# Designing a minibinder against a SiaC family protein

The target is a SiaC family regulatory phosphoprotein domain-containing protein from unclassified Flavobacteriales.

Target sequence: MDKFEIKEDTNTPLVLINFKTGNIKLIGSSTHSKPEEFYPTILKMLKKYFEDPAKSTKVLIDLDYYNDTSFNYIFQLVELIVGLEKFNRTQLNLEWYCHPEDRGILDDIKMISYQLQYPIKVLTYELVG

Starting binder: SKKVIGAIVVVMKFSKSNQKEIEEVIAEKANELLKKNGIEEKVEAEKLKPLVEQISKGEINKLELDVEGKILEIGTLLTPSGNLLILIPLKEKN

Predicted starting complex, target first:
């Protein structure tokens, strides 16, 4: 298997895990009322990736919005990625893009970084179109 | 660096009341990996007790076992949310 992909939909983000390149993406919005129907498969595929990871792993998170129940799963995804990188089998670059005015998401990233003892790279972008 | 022949990742909840279960799960998964790679020698769950006893004392704990000239480098990490991450790589010795 070279990659696992879920197309972006109204209530769920695009998900990409490229086993060959080590590119992992979570892009869009997560507003599904039952995130337990969406996220467990992604967690399973991440575990599979870390059984034979690429030498470097680039994670891009770019979320416009997520509800509280989705956040619990997003935290678990990040916790798994950061935790499994600590076994030194891949070099992790974790970048999280958000709007500079989204104080809720920025505060969430800071809390995650503190709890996981991992400095998540926060990239903000201007609203240009 | 040592070549990885295969690996298994396990995620499970940790508590002090399930340490024997953790020993048994690690042994089961390690033995699945060994058998898949043509290795007949089995790891007994008792050999994992020193690793499992240290889970709550450190962030990352490691135990290395030599099995028929291959290395099982079993690692555990207890996360802030109480998830136990277990990595079981099988490596060439040279």
């Amino acid at each position: 298997m070279d990659k696992f992909e879920i197309k972006e939909d109204t209530n769920t983000p695009l998900v990409l895990i490229n086993f060959k390149t080590g590119n992992i993406k979570l892009i869009g919005s997560s507003t599904h009322s039952k995130p337990e129907e969406f996220y467990p498969t992604i967690l399973k595929m991440l575990k599979k990736y870390f059984e034979d990871p690429a030498k470097s792993t680039k994670v891009l998170i770019d979320l416009d919005y997520y509800n509280d129940t989705s956040f619990n799963y997003i935290f678990q995804l990040v916790e798994l990625i950061v935790g499994l990188e600590k076994f030194n089998r891949t070099q992790l670059n974790l970048e999280w893009y958000c709007h500079p005015e989204d104080r809720g998401i920025l505060d969430d990233i800071k809390m995650i970084s503190y709890q996981l003892q991992y400095p998540i790279k926060v990239l903000t972008y201007e609203l240009v179109g | 660096s040592k070549k990885v022949i295969g690996a298994i990742v396990v995620v499970m909840k940790f508590s002090k009341s399930n340490q024997k279960e953790i020993e048994e799960v690690i042994a089961e998964k390690a033995n699945e990996l060994l058998k898949k790679n043509g290795i007949e020698e089995k790891v007994e769950a008792e050999k994992l007790k020193p690793l499992v006893e240290q889970i709550s004392k450190g962030e990352i704990n490691k135990l290395e076992l030599d099995v028929e000239g291959k290395i099982l480098e079993i690692g555990t990490l207890l996360t802030p949310s109480g998830n136990l991450l277990i990595l079981i790589p099988l490596k060439e010795k040279n």

All structures and binding outcomes here come from computer predictions, not measurements.

## V9I, E59Y, S81T and L85Y

Q: What do V9I, E59Y, S81T and L85Y do to the starting binder?

A: Computed binding goes down sharply, so the start remains the parent. The binder's loops lose Glu59's salt bridge to target Lys86 and Ser81's hydrogen bonds to target Glu79. On the strands, Ile9 and Tyr85 both give up target Leu84, and the tyrosine shifts from target Gly83 to Leu80. No single change can be blamed.

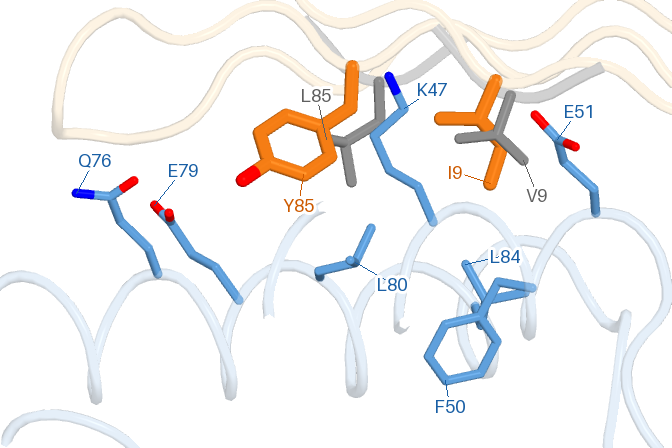
V9I and L85Y near target Phe50, Leu80 and Leu84, with old side chains gray, new ones orange and target residues blue. These views use one predicted model apiece and draw its polar contacts as dashes; the text counts only contacts that most of the models share.

## P80L and L87N

Q: How does the binder respond to P80L with L87N?

A: The pair is predicted to impair binding. In its loop, binder Leu80 trades proline's contact with target Leu116 for Phe75, Gln115 and a backbone hydrogen bond to Glu79. Binder Asn87 adds a hydrogen bond to target Arg89, but its polar amide may suit neighbouring Phe87 less than leucine does.

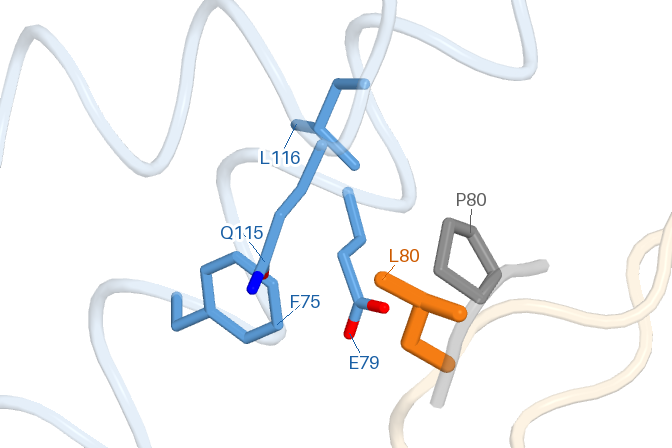
P80L beside target Phe75, Glu79, Gln115 and Leu116.

## V4S and L85Y

Q: What happens when V4S accompanies L85Y?

A: The modelled interaction gets much weaker, and the complex cannot be placed reliably. In the parent, Val4 only grazes target Arg89, while Leu85 rests against target Gly83 and Leu84. A bulky tyrosine fitting poorly there is a plausible, unproven cause.

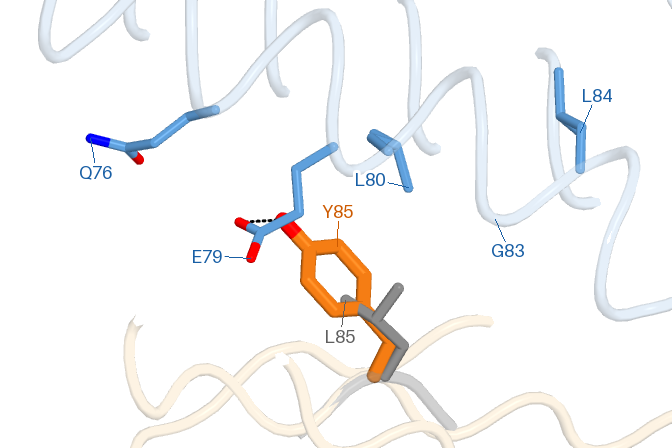
L85Y with target Leu80, Gly83 and Leu84.

## V25L, E59I, L77W and N83M

Q: How do V25L, E59I, L77W and N83M fare together?

A: Computed binding goes up, and this variant becomes the parent. On the binder's third strand, Trp77 keeps leucine's contacts with target Gly83, Lys86 and Phe87 and also reaches Leu116. Met83 replaces a hydrogen bond to target Glu79 with packing against Gln76 and Glu79. Binder Leu25 and Ile59 make no lasting target contact, so the Lys86 salt bridge is gone. Broader nonpolar packing probably outweighs the lost polar bonds.

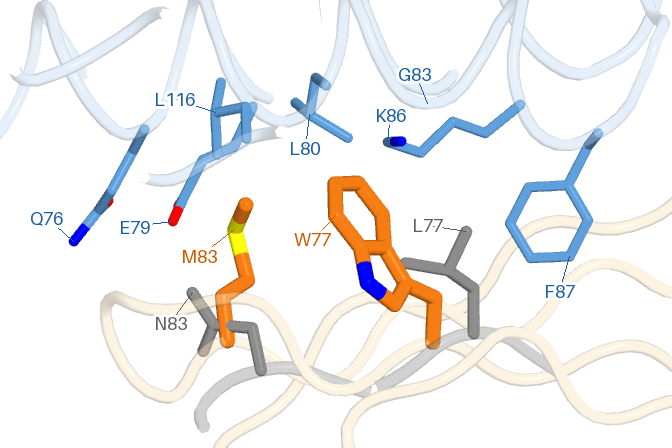
L77W and N83M among target Gln76, Glu79, Gly83, Lys86, Phe87 and Leu116.

## V4A, V9N, W77F and L85A

Q: What follows from V4A, V9N, W77F and L85A?

A: They are expected to reduce affinity greatly, and no dependable bound arrangement emerges. The variant shrinks Trp77 and Leu85 and puts a polar group where Val9 meets target Lys47, Phe50 and Glu51. Together, these changes may remove too much nonpolar surface.

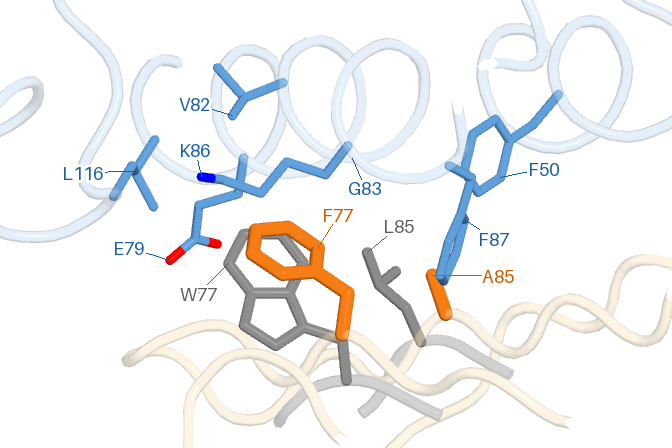
W77F and L85A near target Phe50, Gly83, Lys86, Phe87 and Leu116.

## P80L and L87F

Q: What is the effect of P80L paired with L87F?

A: The modelled interaction gets weaker. The binder's new phenylalanine meets the same target residues as leucine did: Phe50, Phe87 and Arg89. Binder Leu80 gains a backbone hydrogen bond to target Glu79 but again loses Leu116. Proline's rigid ring may hold this loop in a better shape.

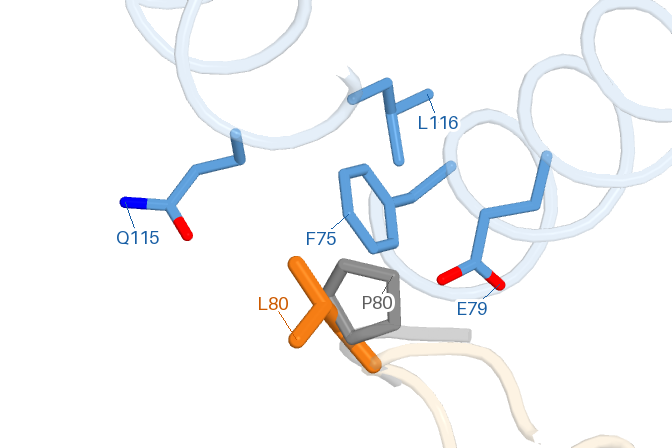
P80L with target Phe75, Glu79, Gln115 and Leu116.

## A7V, I8F, V9L and L85A

Q: How does the binder take A7V, I8F, V9L and L85A?

A: Computed binding goes down. The three enlarged residues on the first strand find no new partners, and Leu9 retains valine's backbone hydrogen bond to target Glu51. Ala85 touches target Phe87 instead of Leu80, and its short side chain may leave a gap.

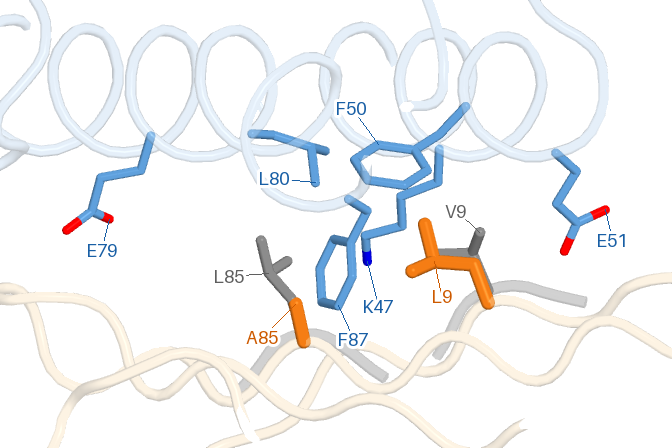
V9L and L85A near target Lys47, Phe50, Glu51, Leu80 and Phe87.

## V10E and L87V

Q: What comes of V10E with L87V?

A: The pair is predicted to improve binding, and both changes carry forward into a new parent. Where binder Val10 had no steady partner, the negative Glu10 forms a salt bridge with target Lys47. Binder Val87 lets go of target Arg89 but stays against the rings of Phe50 and Phe87. The charge pair is an appealing explanation, though neither change is tested alone.

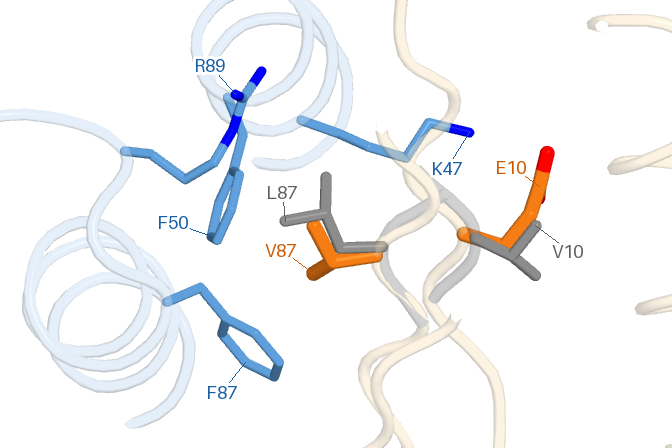
V10E and L87V with target Lys47, Phe50, Phe87 and Arg89.

## V4T, E10Q, L85M and P89W

Q: Where do V4T, E10Q, L85M and P89W leave the design?

A: They are expected to reduce affinity, so the parent stands. Neutral Gln10 loses the salt bridge to target Lys47. The parent's Leu85 now meets target Phe50, Leu80 and Phe87, whereas methionine misses Phe87. Binder Thr4 stays clear of the target, and Trp89's packing on target Arg89 apparently cannot compensate.

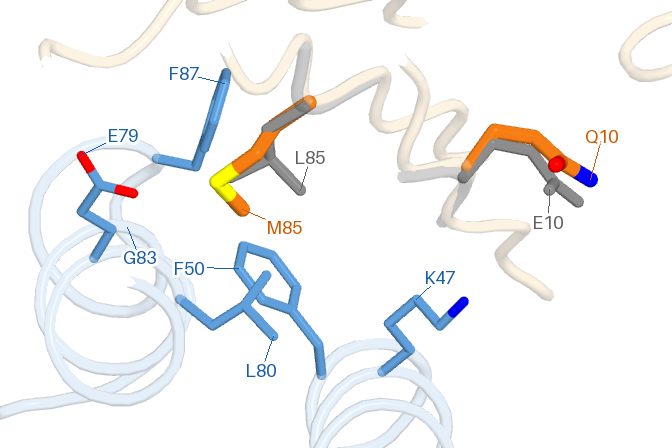
E10Q and L85M near target Lys47, Phe50, Leu80 and Phe87.

## I60D and L85W

Q: What do I60D and L85W bring?

A: Computed binding drops steeply. In its loop, binder Asp60 gains a salt bridge to target Lys86 but loses isoleucine's contact with Phe87. Trp85 keeps only target Leu80, leaving both Phe50 and Phe87. This aromatic patch seems to need well-fitted packing more than an additional nearby charge pair.

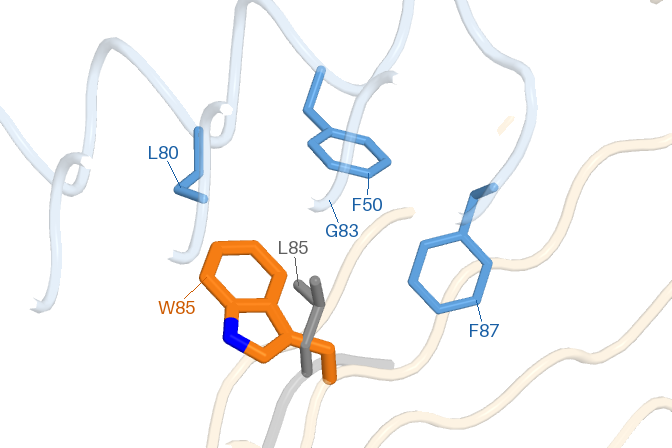
L85W with target Phe50, Leu80, Gly83 and Phe87.

## A27S, I60V, P80L and L85T

Q: What results from A27S, I60V, P80L and L85T?

A: The modelled interaction becomes far weaker. Binder residue 27 remains off the interface, Val60 only brushes target Lys86 and Phe87, and Thr85 retains just target Phe87. Binder Leu80 moves from target Phe75 and Leu116 toward Tyr114. Glu10's salt bridge also disappears, suggesting that the whole binder sits differently.

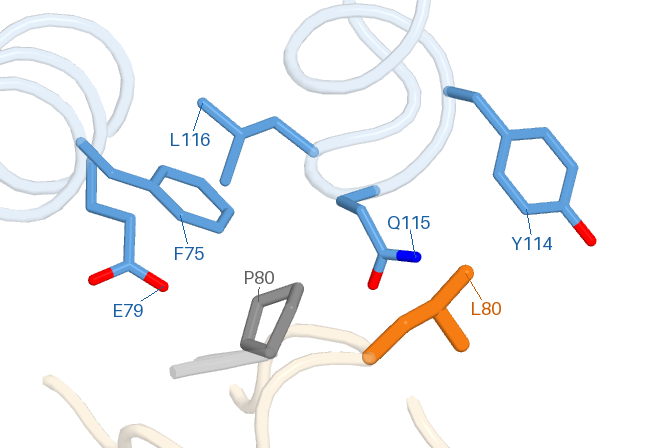
P80L among target Phe75, Tyr114, Gln115 and Leu116.

## S81D and M83L

Q: How does S81D work out alongside M83L?

A: This variant is predicted to impair binding. Binder Asp81 keeps the backbone hydrogen bond to target Glu79 but replaces serine's side-chain bond with a nearby negative charge, which probably repels the glutamate. Binder Leu83 touches target Gln76 in place of Glu79 and Leu80.

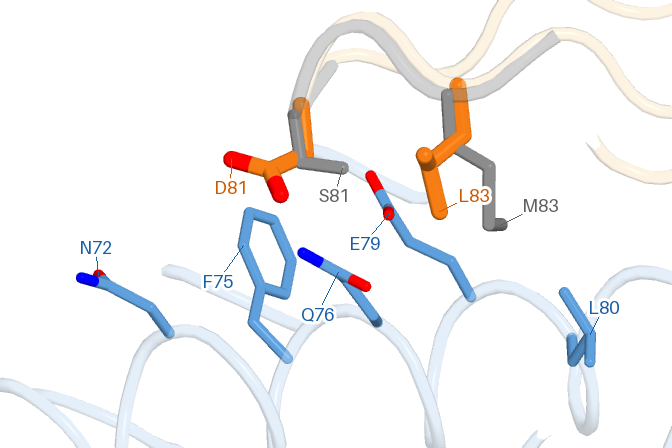
S81D and M83L near target Phe75, Gln76, Glu79 and Leu80.

## A7T, P80L, M83F and V87A

Q: What happens with A7T, P80L, M83F and V87A?

A: A large reduction in affinity is expected. Binder Thr7 exchanges packing on target Glu51 for a hydrogen bond to Arg89. Binder Leu80 loses target Phe75 and Leu116, Phe83 swaps target Glu79 for Gln76, and Ala87 no longer reaches target Phe50. The scattered losses of packing probably add up.

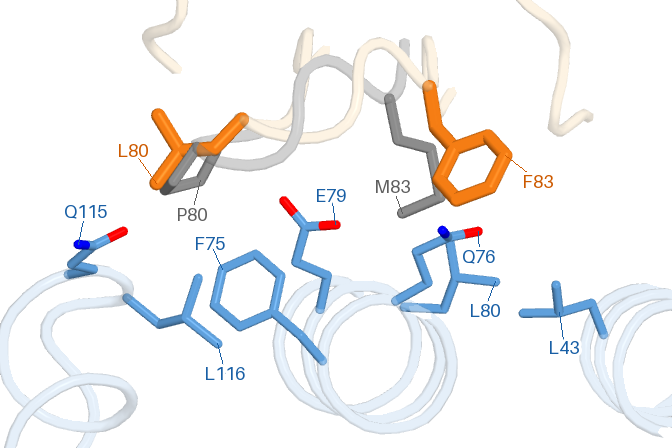
P80L and M83F with target Phe75, Gln76, Glu79, Leu80 and Leu116.

## I60V and S81T

Q: How do I60V and S81T compare with the parent?

A: Computed binding is essentially unchanged, and the parent is kept. Here Val60 maintains the contacts with target Lys86 and Phe87. Thr81 still offers a hydroxyl and preserves both the side-chain and backbone hydrogen bonds to target Glu79. This suggests that neither change alone explains the earlier declines involving them.

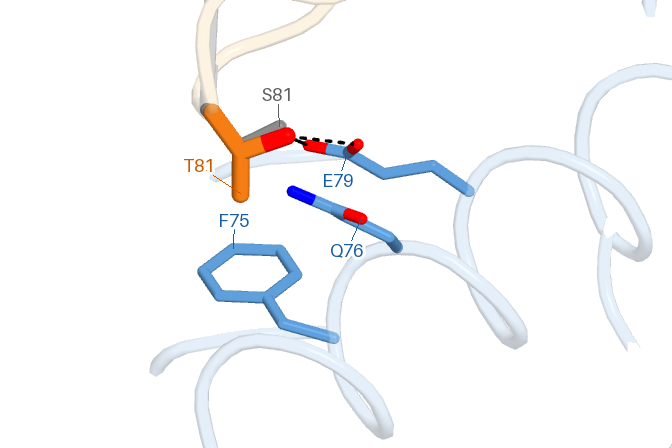
S81T beside target Phe75, Gln76 and Glu79.

## A7H and V87M

Q: What does the combination of A7H and V87M do?

A: The modelled interaction weakens. Binder His7 adds hydrogen bonds to target Arg89 and the backbone of Phe50. However, binder Met87 loses valine's contact with Phe50, and Leu85 loses that contact too. Covering this ring may matter more than the added polar bonds.

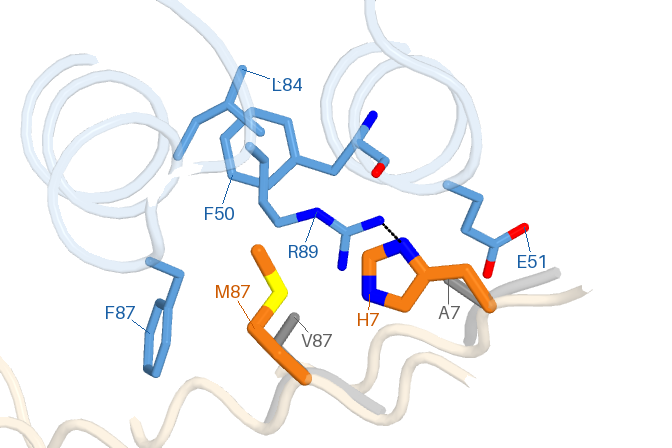
A7H and V87M near target Phe50, Glu51, Phe87 and Arg89.

## P80F and S81A

Q: What is the result of P80F with S81A?

A: They are predicted to impair binding severely, leaving the binder's position uncertain. The variant removes both the proline that rests on target Phe75, Gln115 and Leu116 and the hydroxyl that bonds to target Glu79. Either loss could unsettle the loop.

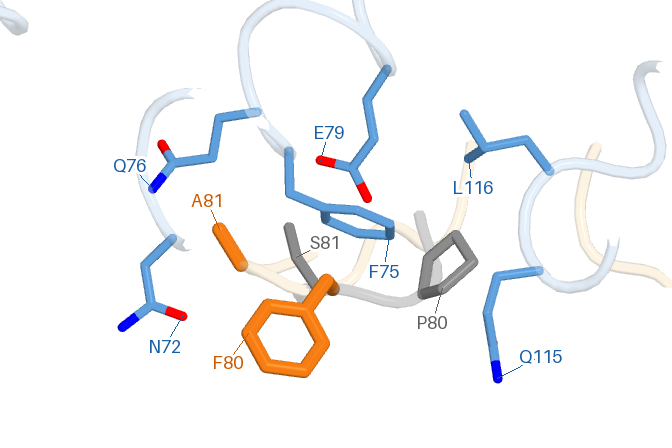
P80F and S81A with target Phe75, Glu79, Gln115 and Leu116.

## The final design

The best design carries V10E, V25L, E59I, L77W, N83M and L87V. Its interface is modelled with confidence, and it is predicted to bind better than the start.

Final binder: SKKVIGAIVEVMKFSKSNQKEIEELIAEKANELLKKNGIEEKVEAEKLKPLVEQISKGIINKLELDVEGKILEIGTWLTPSGMLLIVIPLKEKN

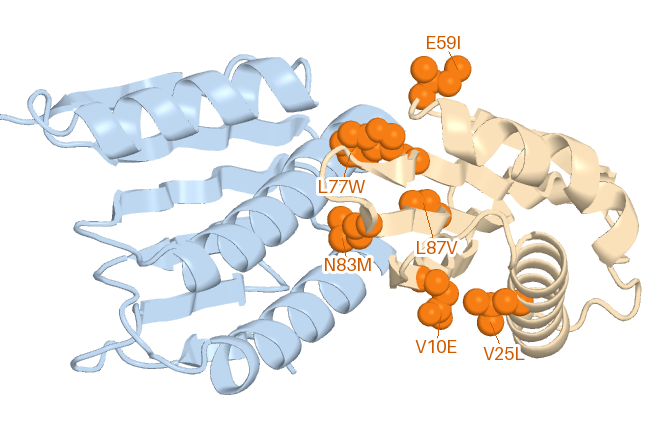
The final complex, with the target pale blue, the binder pale orange and side chains that differ from the start as orange spheres.

## What this target wants

The predictions favor fitted nonpolar side chains along the target's helices. Binder Leu85 and Val87 cover target Phe50 and Phe87, Met83 meets target Glu79 and Leu80, and Trp77 spans target Gly83, Lys86, Phe87 and Leu116. Isoleucine or valine suits binder position 60, against target Lys86 and Phe87.

On the binder's first strand, they favor a small Ala7, Val9 with its backbone bond to target Glu51, and Val11 and an acidic residue 10 facing target Lys47. In the loop, they favor Pro80 against target Phe75, Gln115 and Leu116, flanked by hydroxyls for target Glu79: Thr79 and either serine or threonine at 81.

They argue against a negative charge beside target Glu79 and against trading packing on the aromatic patch for polar bonds. Every variant replacing binder Pro80 or Leu85 lowers computed binding, though always alongside other changes, so both are best kept.